Reshaping a nanobody against a PqqD family protein

An isoleucine on the side of a helix lay at the centre of the modelled binding site on this target, a PqqD family protein from Bacillota. Nonpolar residues surrounded it, and the edge of a strand ran nearby. The binder was a nanobody of 122 residues. All structures and binding effects described here were predicted by computation, without measurement, and may be mistaken.

Target sequence: MGEQASPLISKARNNMAKKQANFLDLVPKKISSVQWIVLDNGCIQIQIPRMSWLDKAVRLFARTPEVMKIDLDEYGSFIWKSIDGTKTTHELCEELNNAFGADIEPLYERFGAYVNILKNNNFIKI

Starting nanobody sequence: QVQLQESGGGSVQPGGSLTLSCAASGYTDSIKVIGWFRQAPGKENEGVAAIETLVSMTTYADSVKGRFTISRDNAKDTVYLRMNSLKPEDTAIYYCASGVALSLSREDYDYWGQGTQVTVSS

Structure prediction before any mutation:
């Protein structure tokens, strides 16, 4: 339970439940083909081979395959490590809040942004 | 509309350090990504580093990885590029740009600053 009154959190959750598959109850899963490593600072780096038709054309003329390396910050890295295929978005958000407290404010805006960016880049499926 | 202003360029000896700043103004709520690009004489404009401004997800060109760090100031709509261990080949005009997707491709960026010169010479 955070510092906020539970009625406000409950009302927001109820509105989401009325619309769709209840975003807070969805269970994110890492897409298994996504490669990643842990950097020396403990943060995650996602490594993406260039697989577009343009990337394939470039490889035909270039000697070195291109890999885009995306570094997650400490919060994104925490979320990535926490996604094990069994936790809801609600549970992941609570874990993030428990780990970082006031440092992650505004919690819901940032958490939603992290999840949406991971989803839109095809690093996770929900 | 978004306006971007670079600062912090200058001259430095090899091995030195500089920090560039990219200050954003205007409709900054539309800014999702800030990227740094550079253009050396006779070379193509190339992506150096980029950051997603809300969640600080970053990417770097291989040539600067480990030497350059991109970061943001949450309170000021400002993105920084800290450049350490500078080499003569880092000499270029550096531009910041804003876009909607994390990328080192200039085609993915909509608004551009005017540029700031960085010179690394012995």
């Amino acid at each position: 339970m955070g510092e906020q009154a539970s009625p406000l959190i409950s009302k927001a959750r109820n509105n989401m439940a009325k619309k769709q598959a209840n975003f807070l109850d969805l269970v994110p899963k890492k897409i298994s083909s996504v490669q990643w490593i842990v950097l020396d600072n403990g943060c995650i780096q996602i490594q993406i081979p260039r697989m577009s038709w343009l990337d394939k054309a470039v490889r035909l003329f270039a000697r070195t395959p291109e890999v885009m390396k995306i570094d997650l910050d400490e919060y994104g890295s925490f979320i990535w490590k926490s996604i094990d295929g069994t936790k809801t978005t609600h549970e992941l958000c609570e874990e993030l809040n428990n780990a970082f407290g006031a440092d992650i404010e505004p919690l819901y805006e940032r958490f939603g942004a992290y999840v949406n960016i991971l989803k839109n880049n095809n690093f996770i499926k929900i | 509309q978004v306006q971007l202003q670079e600062s912090g360029g200058g001259s430095v000896q090899p091995g030195g350090s500089l920090t560039l700043s990219c200050a954003a103004s205007g409709y900054t709520d539309s800014i999702k990504v800030i990227g740094w690009f550079r253009q050396a004489p006779g070379k193509e404009n190339e992506g150096v580093a980029a950051i997603e401004t809300l969640v600080s997800m970053t990417t770097y060109a291989d040539s600067v990885k480990g030497r350059f760090t991109i970061s943001r100031d949450n309170a000021k709509d400002t993105v920084y590029l800290r450049m350490n261990s500078l080499k003569p080949e880092d000499t270029a005009i550096y531009y910041c740009a804003s876009g909607v997707a994390l990328s080192l491709s200039r085609e993915d960026y909509d608004y551009w600053g005017q540029g700031t010169q960085v010179t690394v010479s012995s």

Residues are numbered sequentially along each chain, without an antibody numbering scheme. The central isoleucine was the target's I117, and the nanobody approached it mainly through CDR2. Binder residues E52, V55 and M57 converged on I117, with V55 also touching target A113 and Y114, and M57 reaching I70 and L72. Binder L54 rested on A113, and S56 on D73. Along the target strand, binder T58 and T59 formed hydrogen bonds with the backbone of D71 and K69, respectively. Outside CDR2, framework K65 made a salt bridge with target D71, and L102 of CDR3 lay against target I70.

The first design carried L102F in CDR3 and underperformed the starting nanobody in silico. The phenylalanine met target I70 as the leucine had, and binder T59 gained a contact with target M68. These contacts did not explain the decline, although a rigid ring may fit beside the strand less comfortably than leucine. L102 was retained.

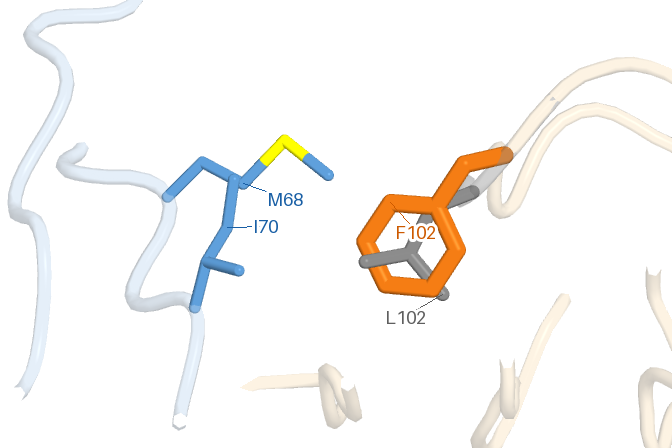
L102F beside target M68 and I70, with the old side chain in gray, the new one in orange and target residues in blue. The close-ups each come from a single predicted structure, whose polar contacts are dashed; the text follows the consensus of the predictions, so the two can differ.

With E107D, also in CDR3, the design performed on a par with the start. Neither glutamate nor aspartate held a steady contact with the target. Shortening a side chain outside the interface while preserving its charge apparently mattered little, and the change was not kept.

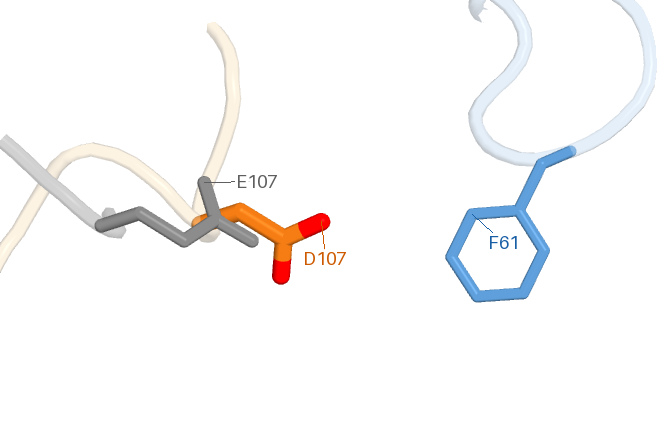
E107D, shown with target F61.

The CDR2 change E52F outperformed the starting nanobody in silico. Both side chains lay against target I117, but glutamate brought a carboxylate to that hydrocarbon surface, whereas phenylalanine offered a broad nonpolar face. The ring probably covered the isoleucine without the cost of drawing a charge away from water. Nearby, binder M57 exchanged its contact with target I70 for one with L118. This became the best design so far, and F52 was carried forward.

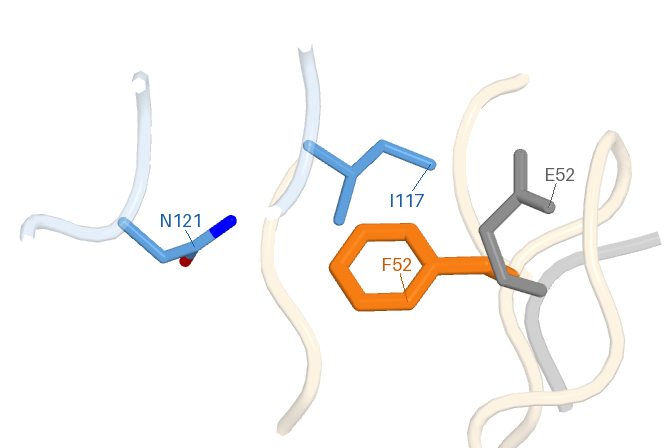
E52F next to target I117 and N121.

F52R, at the same position, underperformed the best design so far by a wide margin. The ring's contact with target I117 gave way to a complex that could not be modelled with confidence. Arginine is long, positively charged and strongly hydrated, and it seemed to suit this nonpolar spot even less than the original glutamate. F52 stayed.

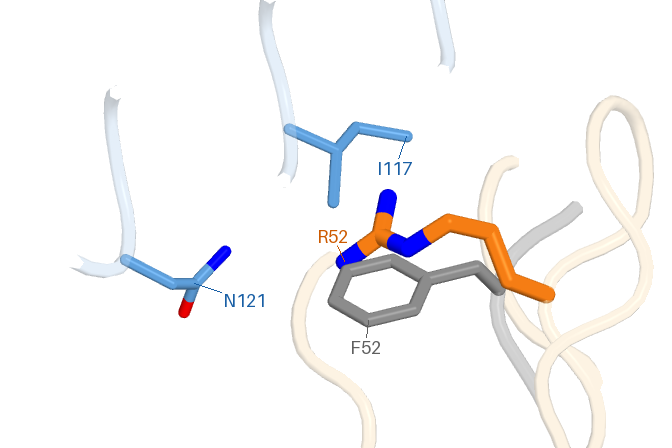
F52R with target I117 and N121.

Further along CDR2, L54H gave a design that underperformed in silico. Leucine had rested on the small methyl group of target A113, while histidine found no lasting partner. Its flat, polar ring may have been awkward to place at this edge of the helix. Leucine remained for the next design.

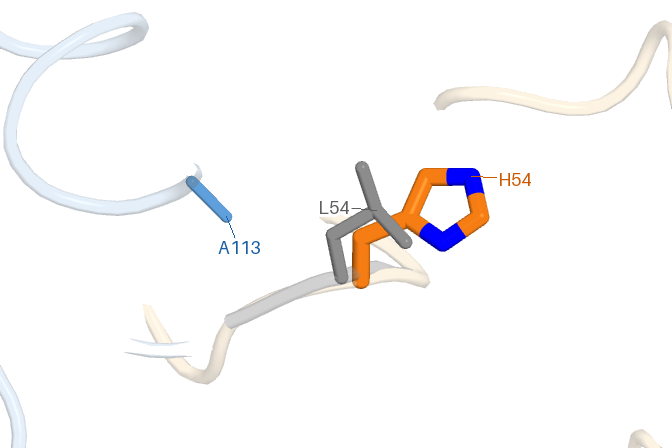
L54H near target A113.

The design with M57E heavily underperformed the best so far. The CDR2 methionine had nestled among target L72, Y114, I117 and L118, and with glutamate there was no reliable binding arrangement. A carboxylate in that hydrophobic hollow would have to shed water with no opposite charge to compensate, which probably accounted for the result. The change was discarded.

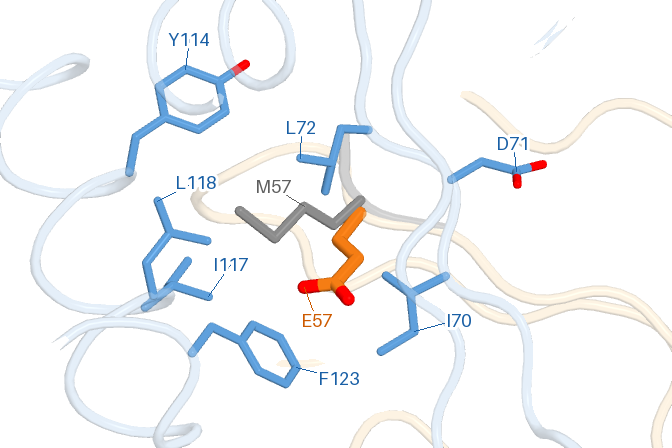
M57E laid onto the earlier design's pose, among target I70, D71, L72, Y114, I117, L118 and F123.

M57H also underperformed severely in silico, and it too left the nanobody's placement uncertain. Histidine is usually neutral, but its ring is rigid and its nitrogens need hydrogen-bond partners. Taken together, the two replacements suggested that the hollow between helix and strand favored a flexible, nonpolar chain. M57 was kept.

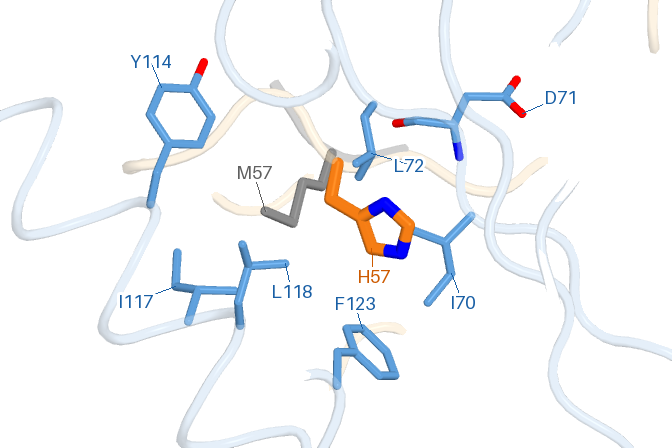
M57H superimposed on the earlier design's pose, with target I70, D71, L72, Y114, I117, L118 and F123.

In silico, L54W underperformed the best design so far by a large amount. The tryptophan gave up leucine's contact with target A113 and only grazed P106, E109 and R110. The effects spread along CDR2: V55 lost target I117, and M57 traded L118 for I70, although S56 gained a backbone hydrogen bond to D73. The bulky ring may have nudged the loop away from the helix, so that a change at the rim disturbed the centre. It was not adopted.

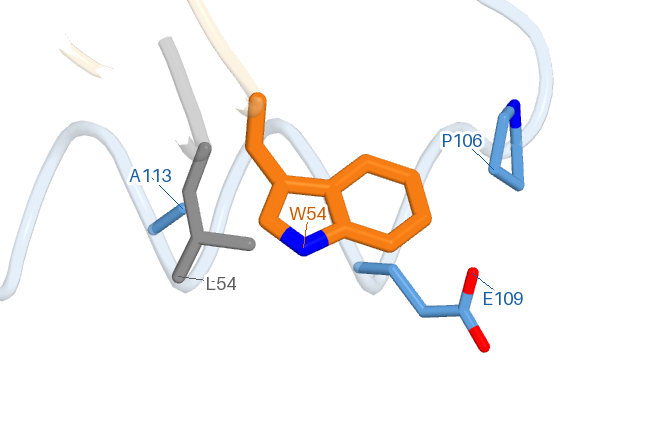
L54W with target P106, E109 and A113.

The CDR2 change S56N roughly matched the best design so far. Asparagine, like serine, lay against target D73 and shared a hydrogen bond with it from backbone to backbone. Such a bond does not directly involve the side chain, which may be why either small polar residue served. Binder M57 shifted from target L118 to I70 with no evident penalty. Serine was retained.

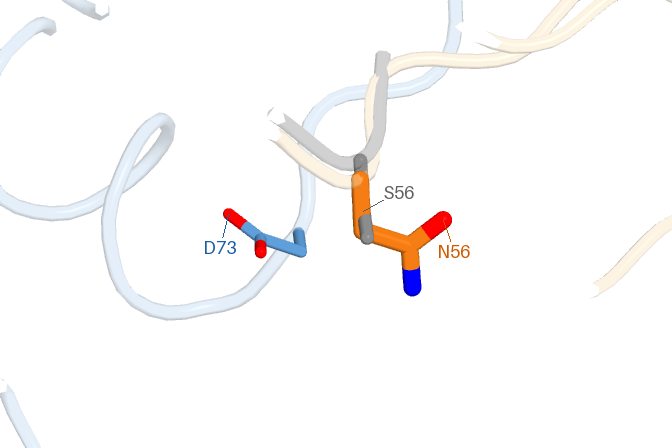
S56N beside target D73.

T59P, at the end of CDR2, greatly underperformed in silico. Threonine had formed a hydrogen bond to the backbone of target K69, whereas the proline design yielded no trustworthy complex. Proline has neither a hydroxyl nor a backbone NH to donate, and it restricts the shape of the chain. Any of these differences could have upset the pairing with the target strand, and T59 stayed.

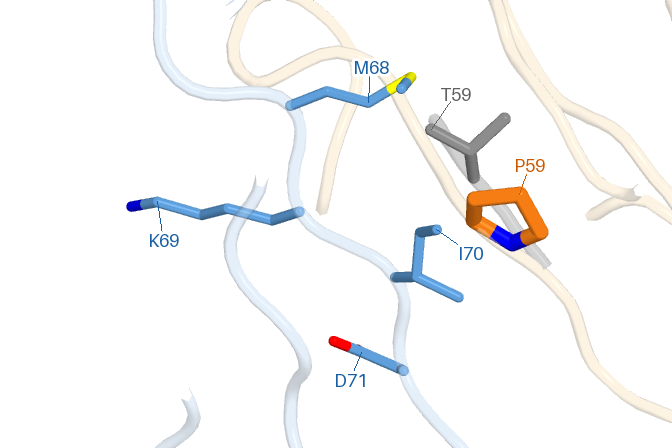
T59P along target M68, K69, I70 and D71.

When the same residue was changed to lysine, T59K, the design again underperformed by a wide margin. No dependable placement emerged, so the bond to target K69 could not be confirmed. Lysine has an ordinary backbone, which suggested that the threonine side chain itself mattered. Both replacements lacked its compact shape and its hydroxyl, and neither was carried forward.

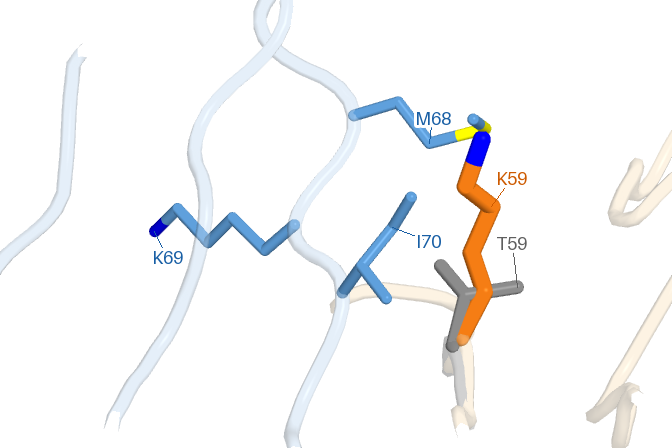
T59K laid onto the earlier design's pose, beside target M68, K69 and I70.

Back in the middle of CDR2, V55Y markedly underperformed the best design so far. Valine had fitted against target A113, Y114 and I117, but with tyrosine the prediction could not settle on a bound position. The helix face probably left too little room for a long aromatic side chain with a polar tip. Valine was kept.

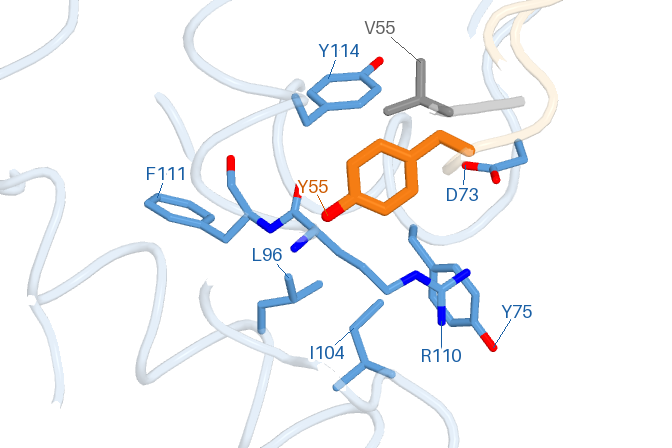
V55Y shown with target D73, Y75, L96, I104, R110, F111 and Y114.

The design carrying T58V in CDR2 performed about equally with the best so far. Valine preserved the main-chain hydrogen bond with target D71 and also leaned against that residue. It has nearly the shape of threonine, with a methyl group in place of the hydroxyl, so the hydroxyl appeared dispensable here. With no clear gain, T58 remained.

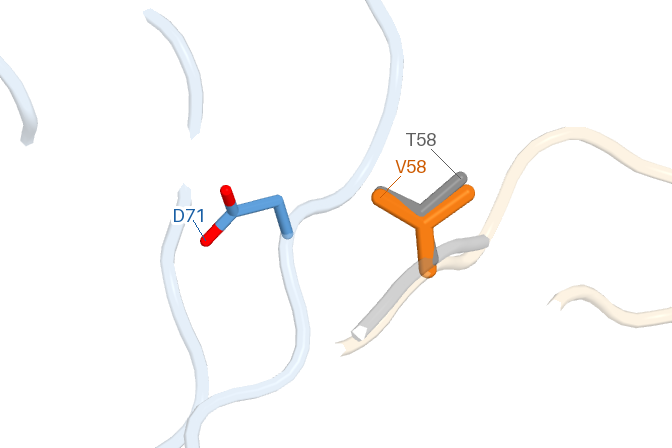
T58V next to target D71.

T58N underperformed sharply in silico. The main-chain bond with target D71 survived, but the neighbouring binder residue M57 lost its contact with I117. Threonine and valine both branch at the beta carbon, which favors an extended backbone, and asparagine does not. That branching may have helped hold CDR2 so that M57 sat properly in its hollow. The change was dropped.

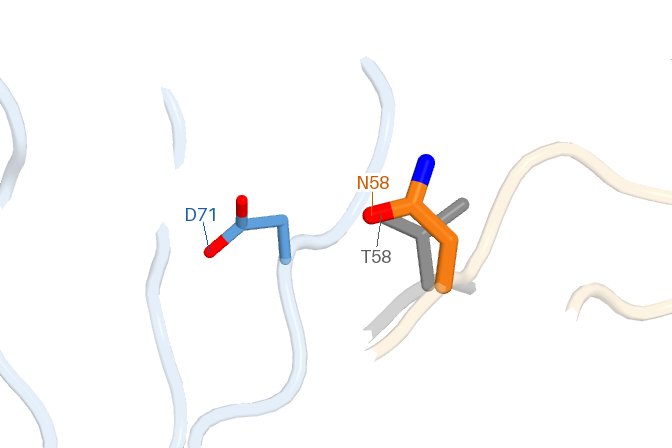
T58N next to target D71.

With L54E, the design outperformed the best so far in silico. Leucine had rested on target A113, whereas glutamate only brushed A113 and I117, so the contacts did not account for the gain. Position 54 may be exposed enough to favor a flexible, water-loving chain over either leucine or the histidine and tryptophan rings. E54 was carried forward with F52, making E52F/L54E the best design so far.

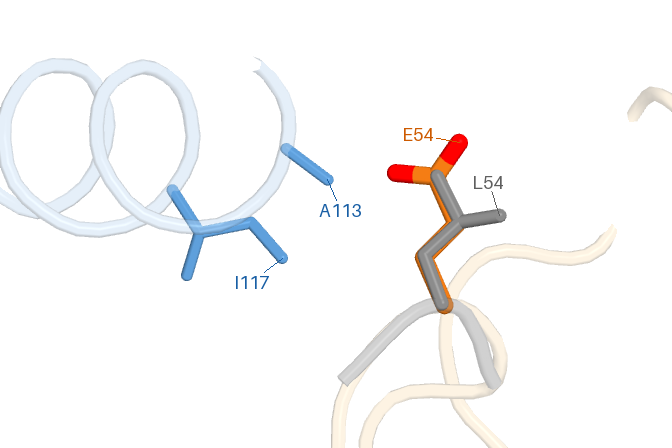
L54E near target A113 and I117.

L102F was then tried on this new background, and it underperformed in silico. The CDR3 residue touched target I70 both before and after the change, leaving no lost contact to blame. The same result on two backgrounds strengthened the inference that leucine's shape suited this spot better than a ring. L102 stayed.

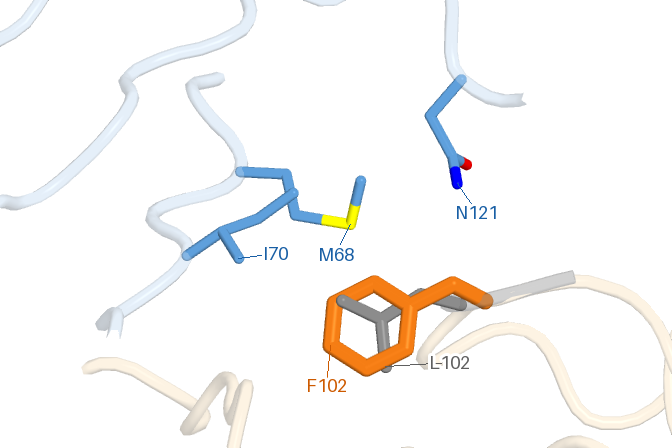
L102F with target M68, I70 and N121.

The related change L102Y underperformed the best design so far by a large margin. In place of leucine's contact with target I70, there was no convincing model of the complex. Tyrosine adds a hydroxyl to the phenylalanine ring, and the extra length and polarity probably worsened an already awkward fit. It was not kept.

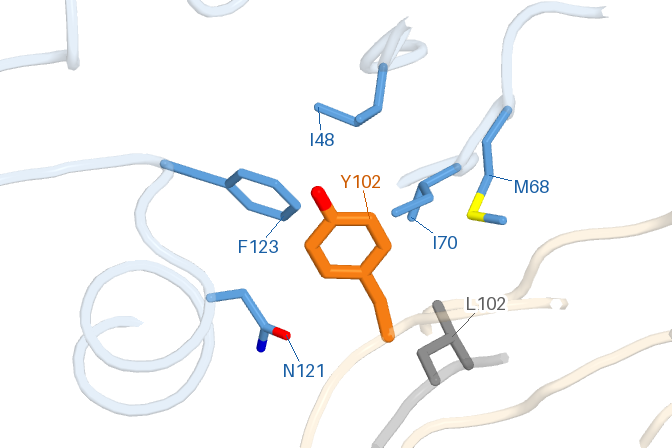
L102Y among target I48, M68, I70, N121 and F123.

V55I left the design about level with the best so far in silico. Isoleucine reproduced valine's contacts with target A113, Y114 and I117, and binder M57 gained one with I70. The helix face evidently had room for one more carbon on a branched aliphatic chain, in contrast to tyrosine, but offered no clear reward for it. Valine was retained.

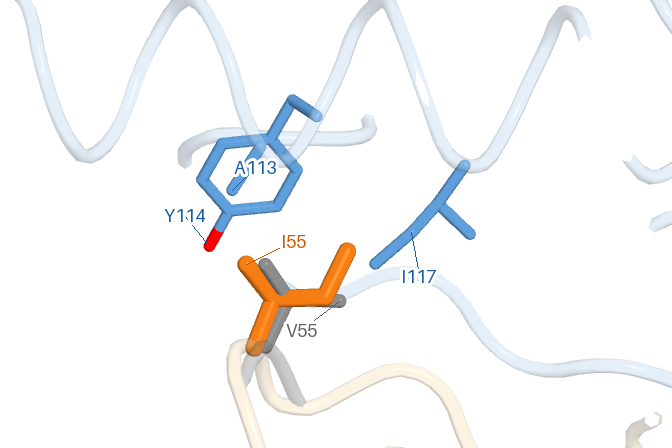
V55I against target A113, Y114 and I117.

The best design overall was E52F/L54E, which far outperformed the starting nanobody in silico. Its interface was predicted with moderate confidence.

Final nanobody sequence: QVQLQESGGGSVQPGGSLTLSCAASGYTDSIKVIGWFRQAPGKENEGVAAIFTEVSMTTYADSVKGRFTISRDNAKDTVYLRMNSLKPEDTAIYYCASGVALSLSREDYDYWGQGTQVTVSS

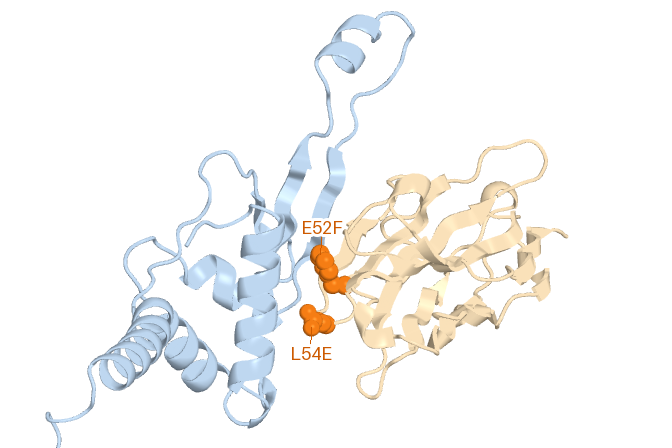
The whole final complex, with the target in pale blue, the binder in pale orange and the changed side chains F52 and E54 as orange spheres.

For this target, the predictions favored a nonpolar cluster in CDR2 facing the helix. That meant phenylalanine at binder position 52 against target I117, valine or isoleucine at 55 against A113, Y114 and I117, and methionine at 57 among L72, Y114, I117 and L118. Beside the cluster, they favored close pairing with the target strand and adjoining loop: serine or asparagine at 56 by D73, a beta-branched residue at 58 by D71, and threonine at 59 by M68 and K69. Leucine was preferred at 102 against I70. The salt bridge from binder K65 to target D71 persisted, although its contribution was never tested.

At the rim, position 54 did best with glutamate despite making little contact. The predictions argued against arginine at 52, polar or charged residues at 57, aromatic rings at 54, 55 and 102, asparagine at 58, and proline or lysine at 59.